The target is an acyl carrier protein from the Erwiniaceae family of bacteria. Its site spans helices and loops, with a hydrophobic patch bordered by polar and charged residues.

Target sequence: MVDKNIEKSVFDLIETYNGPGLFSSKRPVLKRETDLNDDFRMLPEDAYDLLVKYAETFNLNPKDINFQRYFPDDLSAPHAPITIDLLIRSAEIGVWQDIKL

The starting minibinder, 89 residues long: SEEEAEEALEELKEEIEELKEIAEENPELEEEAVKRMIEILKILKEVKDKVPISEELKRKFQNVIFSLKLLIRGYGVEVDEEEIKKELQ

In silico complex, binder last:
């Protein structure tokens, strides 16, 4: 498995959602530590669409991705980070890494 | 009413979690659990679209809908995805 190709493929996929003018006049430079919710501020609709494409592209099972853990329906509730690093690591391992064990 | 819709959302969220546990613990019941999840998906979309509720509650419904769609996609390879595809459009 070629790790650099996976990392690049994940960044390339996420960059397709990096357009101007959504909620900010600026778009961040995407890094592995970028949180798709807190930093990139994806709309939940776009995050859902991204995660469907991501799971298909990297052969992950979407049932393992607990959407509300990262995008809770209560905006004031704490949420788990959903970083680009998480997406890259999950794709490299072949299993969604939202649990430590 | 707004309050009734919010109570229904919480009840449906609890049912979704129970169905997930049933499917995980009982592989032979997976298809029935997924069929019920699809029924819940239809109910959530109908309430969100047809019942006069606040935009905040609509967002809550929509986030549960996204969560449920991911869950169904993961189980329902053999289930008709045309309804799910329509929601992506």
């Amino acid at each position: 498995m070629v790790d650099k190709n996976i990392e690049k493929s994940v960044f390339d996929l996420i960059e397709t959602y990096n357009g101007p003018g959504l909620f900010s006049s600026k778009r961040p430079v995407l890094k592995r530590e970028t949180d798709l919710n807190d930093d990139f501020r994806m709309l939940p609709e776009d995050a859902y669409d991204l995660l469907v494409k991501y799971a298909e592209t990297f052969n992950l099972n979407p049932k393992d991705i607990n959407f509300q853990r990262y995008f809770p329906d209560d905006l004031s509730a704490p949420h788990a980070p959903i970083t680009i690093d998480l997406l890259i690591r999950s794709a490299e391992i072949g299993v969604w890494q939202d649990i430590k064990l | 009413s707004e309050e009734e819709a919010e109570e229904a959302l919480e009840e449906l969220k609890e049912e979704i979690e129970e169905l997930k546990e049933i499917a995980e613990e009982n592989p032979e019941l997976e298809e029935e659990a997924v069929k019920r999840m699809i029924e819940i998906l239809k109910i959530l979309k109908e309430v969100k679209d047809k019942v006069p509720i606040s935009e905040e509650l609509k967002r809550k419904f929509q986030n549960v809908i996204f969560s449920l769609k991911l869950l169904i996609r993961g189980y329902g390879v053999e289930v008709d995805e045309e309804e799910i595809k329509k929601e992506l459009q």

The binder lays its third helix across target Tyr48, Pro62 and Phe67, between target Asn61 and Asp73. All structures, and the binding outcomes judged from their interfaces, are computed rather than measured. Each design is made from and compared with the baseline, the best design so far.

## Leu70 to phenylalanine

How does L70F fare in the binder's third helix? It is predicted to weaken binding greatly and is dropped. Leucine rests against target Tyr48, Pro62 and Phe67. Phenylalanine yields no reliable model of the complex, perhaps because its ring fits poorly.

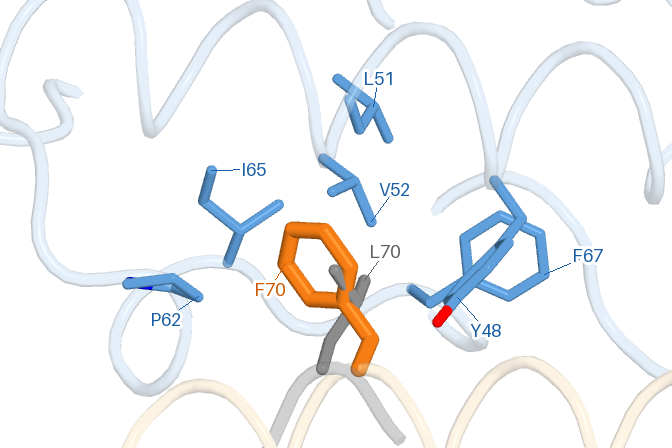
L70F, with the old side chain gray, the new one orange, and target residues including Tyr48, Pro62 and Phe67 blue. The close-ups each come from a single predicted structure, whose polar contacts are dashed; only those that persist from model to model count as bonds in the text.

## Lys60 to arginine

What does K60R do earlier in that helix? The modelled interface improves, making this the baseline. Lysine only touches target Asp73, whereas arginine's broad, charged tip also forms a salt bridge, the likely reason. Binder Arg59 gains contacts with target Leu75 and the Asp73 backbone, and binder Val64 also meets Asp73.

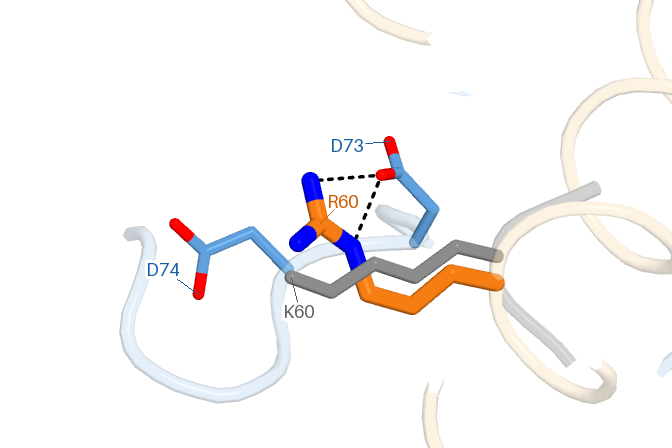
K60R beside target Asp73 and Asp74.

## Leu68 to alanine

Does L68A matter? Predicted binding is about the same, so the baseline stays. Neither side chain steadily touches the target, although binder Ser67 gains a hydrogen bond to target Gln68.

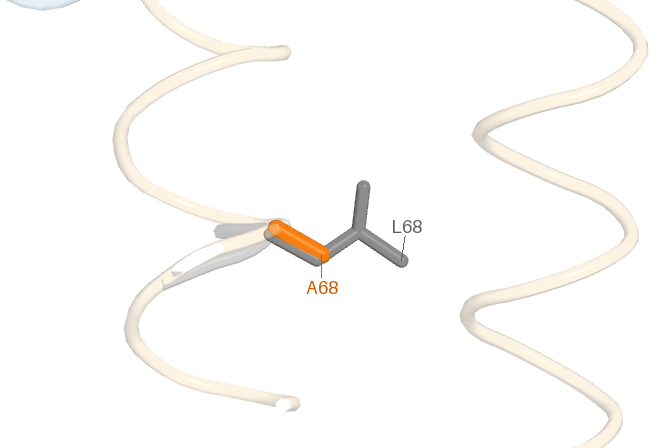
L68A, with no target residue near enough to draw.

## Asn63 to alanine

What follows from N63A? The modelled interaction gets weaker, and asparagine stays. Its amide hydrogen-bonds to target Gln68 and the Phe71 backbone, which alanine's methyl cannot do; only the contact with target Asp73 survives. Binder Arg59 also loses its target contacts.

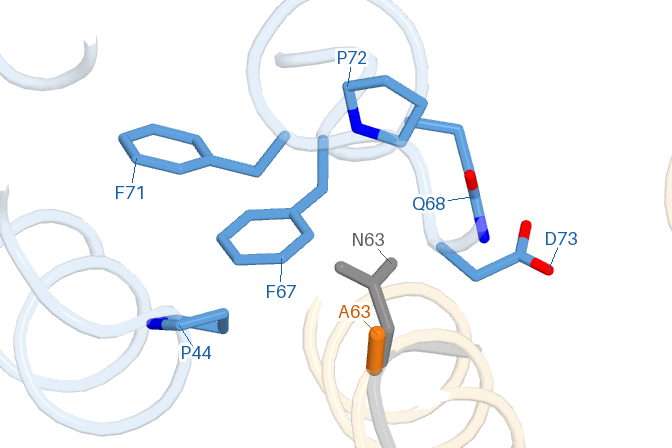
N63A among target Gln68, Phe71 and Asp73.

## Arg59 and Asn63

How does R59P+N63M compare? The pair is expected to hurt and is discarded. Proline, which tends to disturb helices, loses arginine's contacts with target Asp73 and Leu75. Methionine lies against target Pro44, Phe71 and Asp73 without asparagine's hydrogen bonds. Either replacement could be responsible.

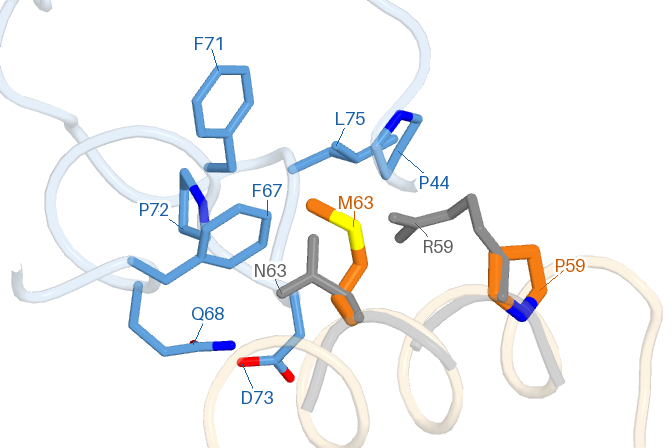
R59P+N63M near target Pro44, Phe71, Asp73 and Leu75.

## Phe66 to leucine

What happens with F66L? The modelled interface is about as good, and the baseline stands. Both residues touch target Pro44, Glu45, Tyr48 and Phe67, suggesting that a ring is optional here. Binder Arg73 loses its hydrogen bond to target Tyr48 at no evident cost.

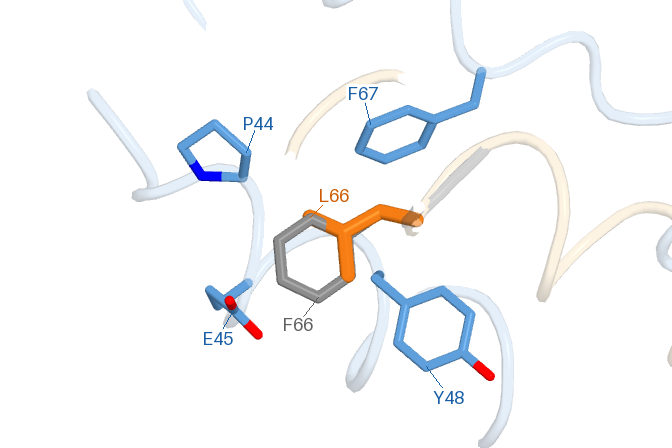
F66L against target Pro44, Glu45, Tyr48 and Phe67.

## Leu71 to isoleucine

Does L71I make a difference? Predicted binding hardly changes, and leucine remains. Leucine leans on target Lys63, while isoleucine, branched nearer the backbone, only grazes it. Close packing here appears dispensable.

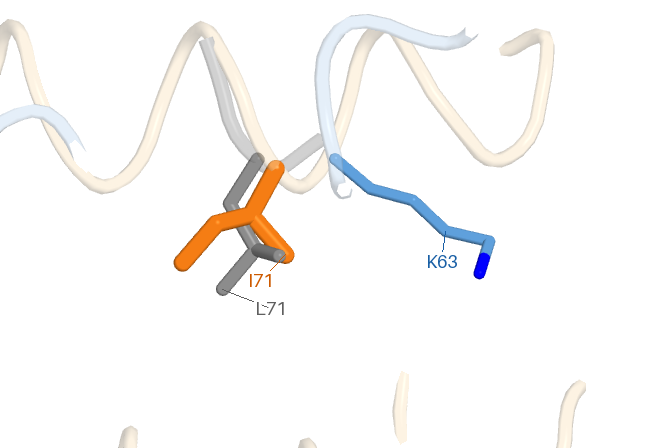
L71I beside target Lys63.

## Leu70 to phenylalanine, with Arg60

What does L70F do now that the binder carries Arg60? It is predicted to impair binding and is set aside. Like leucine, the ring touches target Tyr48, Leu51, Pro62 and Ile65, but it trades Phe67 for Val52. Binder Arg73 also loses its bond to target Tyr48, so the extra bulk may distort the fit.

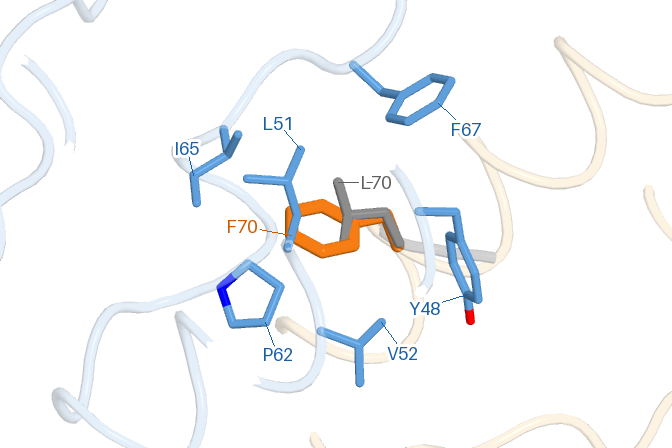
L70F among target Tyr48, Leu51, Val52, Pro62, Ile65 and Phe67.

## Lys69 to tyrosine

What comes of K69Y? The modelled interface deteriorates, so lysine stays. Both residues lie against target Tyr48, and although binder Leu70 loses touch with target Leu51, the contacts offer no clear explanation.

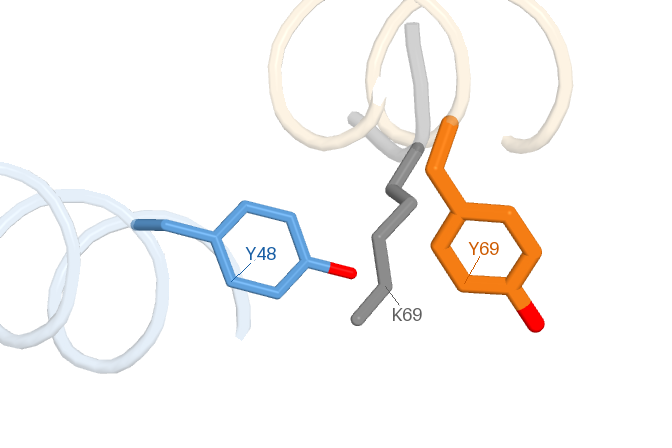
K69Y next to target Tyr48.

## Gly74 to valine

How does G74V fare at the end of the third helix? It is expected to hurt badly and is dropped. Glycine's backbone hydrogen-bonds to target Asn61, but with valine the binder cannot be placed reliably. So close an approach may leave no room for a side chain.

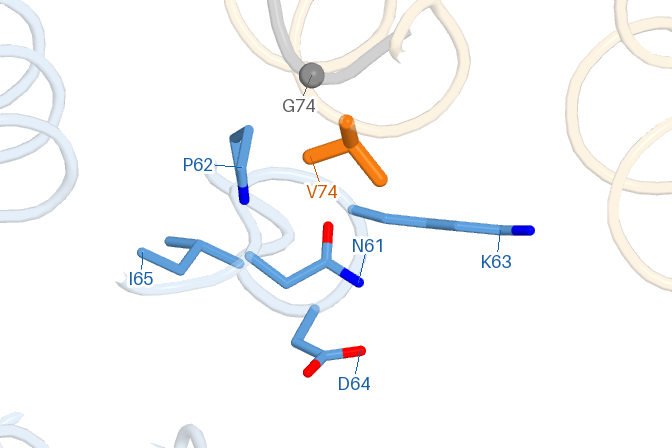
G74V near target Asn61, Pro62 and Lys63.

## Glu24 and Phe66

What is the effect of E24D+F66L? It is predicted to strengthen binding, and both replacements enter the baseline. In the binder's first helix, Glu24 has no lasting target contact, while the shorter Asp24 forms a salt bridge with target Lys63. Binder Leu66 keeps phenylalanine's contacts. Since F66L alone is neutral, the bridge is the likelier cause, though E24D is not tried alone.

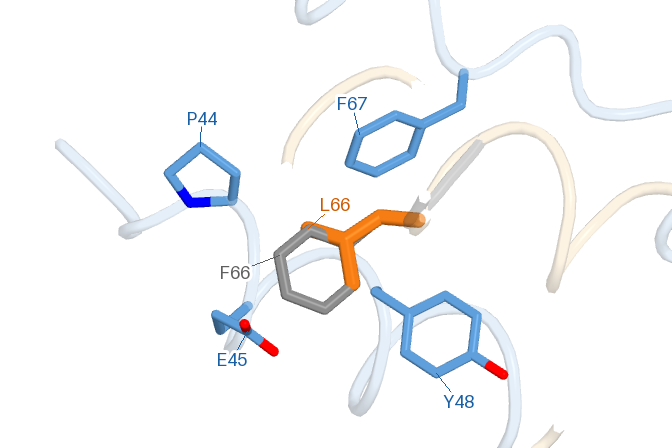
The F66L part of the pair, against target Pro44, Glu45, Tyr48 and Phe67.

## Glu31 to lysine

Does E31K, a charge reversal in the second helix, register? The modelled interaction is essentially unchanged, and the replacement is not kept. Neither residue makes a steady contact with the target.

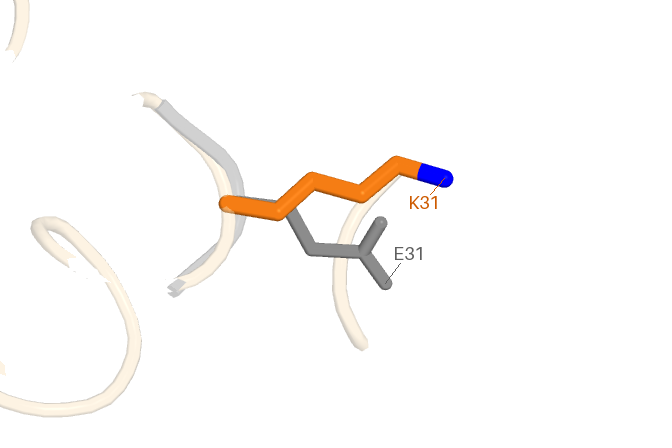
E31K, with no target residue close enough to show.

## Leu71 to isoleucine, with Asp24 and Leu66

How does L71I behave on this baseline? Predicted binding stays about level, and leucine is retained. Isoleucine again only brushes target Lys63, which binder Lys20 now touches. As before, binder Leu70 leaves target Leu51, and binder Arg73 loses its bond to target Tyr48.

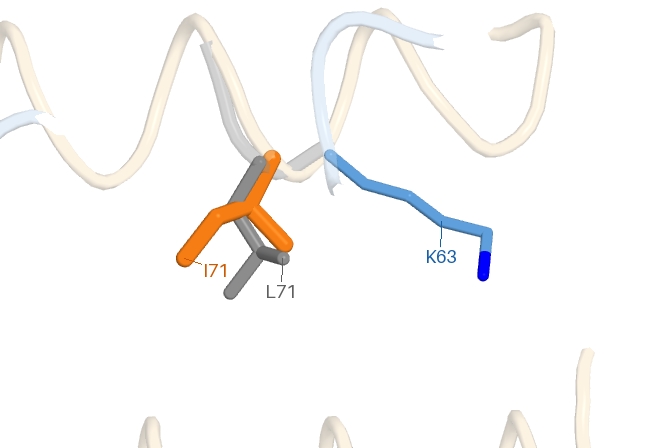
L71I next to target Lys63.

## Gly74 to glutamate

What about G74E? It is predicted to impair binding severely, so glycine stays. In place of a complex with a backbone bond to target Asn61, no dependable arrangement emerges. Charged glutamate fares like nonpolar valine, pointing to limited space or a backbone shape that suits glycine.

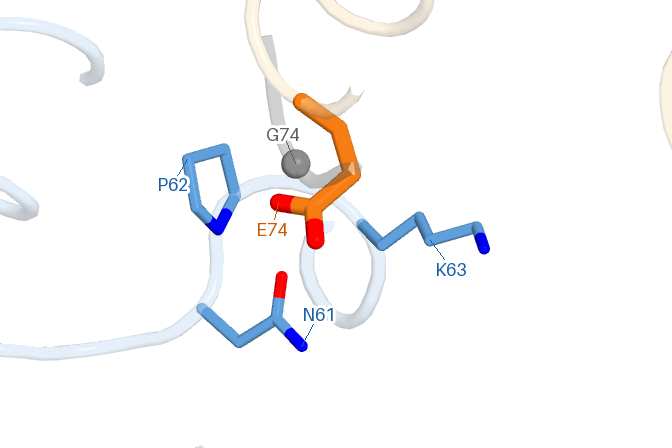
G74E beside target Asn61, Pro62 and Lys63.

## Arg73 and Gly74

Where does R73I+G74Y lead? The modelled interaction gets much weaker, and neither replacement is kept. The original residues hydrogen-bond to target Tyr48 and Asn61, respectively, while the new complex is too uncertain to read. Losing glycine could suffice, but isoleucine's share is unknown.

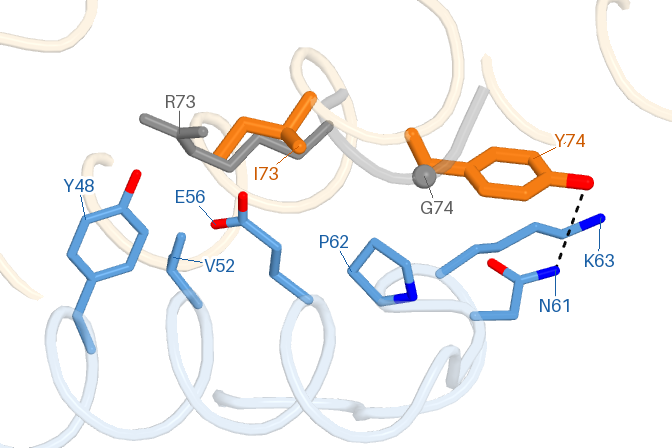
R73I+G74Y near target Tyr48, Val52, Asn61 and Pro62.

## Leu70 and Arg73

How does L70M+R73M turn out? It is predicted to weaken binding, and the baseline holds. Both methionines preserve the earlier packing contacts, but binder Met73 lacks arginine's hydrogen bond to target Tyr48. Neutral designs lose that bond too, so methionine's flexibility or the lost charge may contribute. The two replacements cannot be separated.

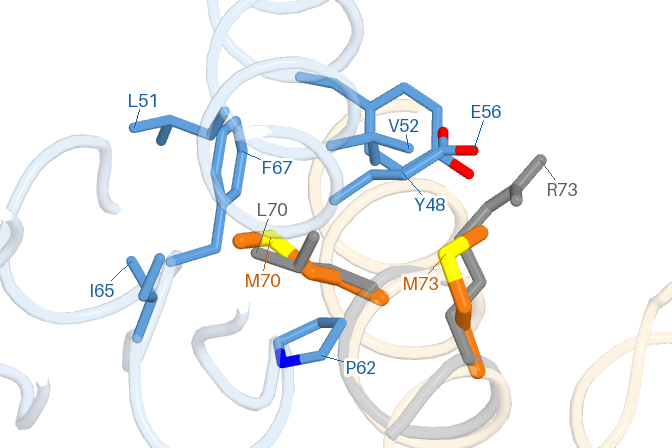
L70M+R73M among target Tyr48, Leu51, Val52, Pro62 and Phe67.

## Asn63 to tryptophan

What does N63W bring? The modelled interface deteriorates sharply, and asparagine remains. Tryptophan spreads over target Pro44, Phe67, Phe71 and Asp73 but gives up the hydrogen bonds to Gln68 and the Phe71 backbone. Added hydrophobic contact apparently cannot replace them.

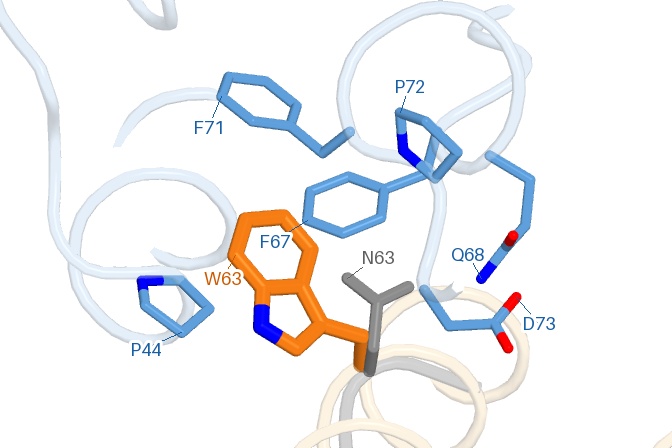
N63W among target Pro44, Phe67, Gln68, Phe71 and Asp73.

## Arg60 to methionine

What results from R60M? It is expected to hurt greatly and is discarded. Methionine still touches target Asp73 but has no charge for a salt bridge, probably the main loss. Binder Asn63 also shifts its hydrogen bonding, including a move from the backbone of target Phe71 to that of Pro72.

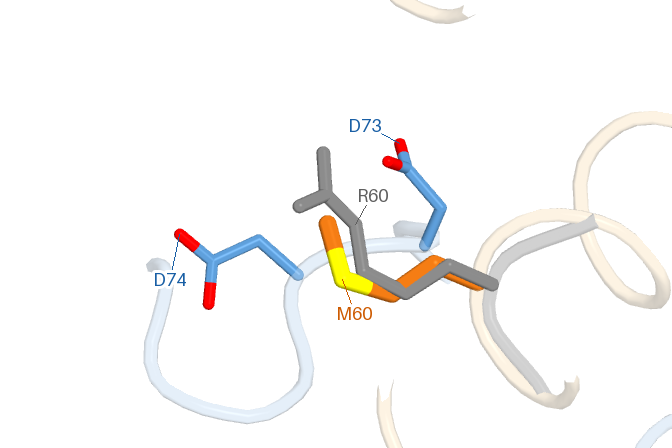
R60M beside target Asp73 and Asp74.

## Arg60 and Leu66

How does R60E+L66F compare? The modelled interaction gets far weaker, and the baseline stands. Glutamate puts a negative charge beside target Asp73 in place of the salt bridge, and binder Asn63 loses its bond to target Gln68. Phenylalanine keeps leucine's contacts, and the earlier exchange between them is neutral, so the charge reversal is the probable cause.

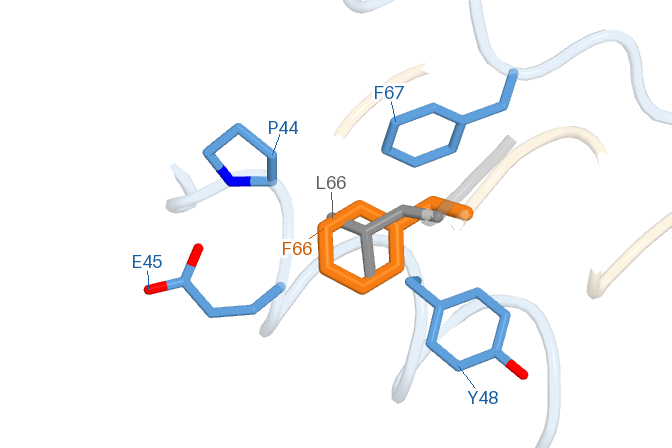
The L66F part of the pair, against target Pro44, Glu45, Tyr48 and Phe67.

## What the target wants

The best design carries K60R+E24D+F66L. Its interface is modelled with confidence, and it is predicted to bind far better than the start.

Its sequence: SEEEAEEALEELKEEIEELKEIADENPELEEEAVKRMIEILKILKEVKDKVPISEELKRRFQNVILSLKLLIRGYGVEVDEEEIKKELQ

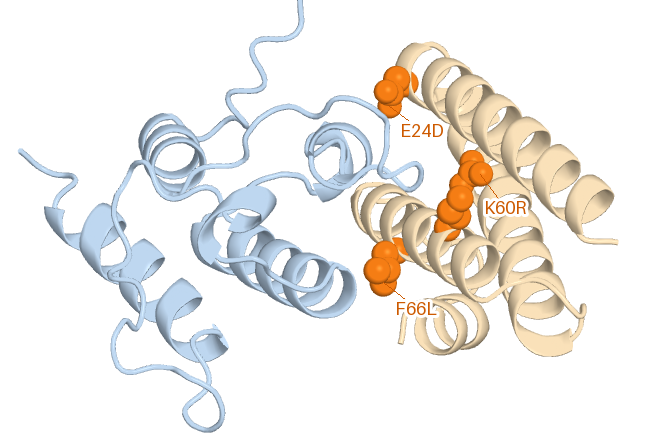
The whole final complex, with the target pale blue, the binder pale orange, and side chains that differ from the start as orange spheres.

What, then, do the predictions favor? They favor a helix with moderately sized hydrophobic side chains over target Tyr48 and Phe67. Binder position 66 accepts leucine or phenylalanine, while position 70 does best with leucine. Binder Lys69 and Arg73 border this patch, and position 71 tolerates leucine or isoleucine.

Around the patch, the predictions favor matched polar partners: binder Arg60 for target Asp73, binder Asn63 for target Gln68 and the Phe71 backbone, and probably binder Asp24 for target Lys63. Glycine is preferred at binder position 74, where the backbone meets target Asn61. In the binder, they argue against a neutral or acidic residue at 60, a nonpolar one at 63, an aromatic ring at 69 or 70, and added bulk at 74.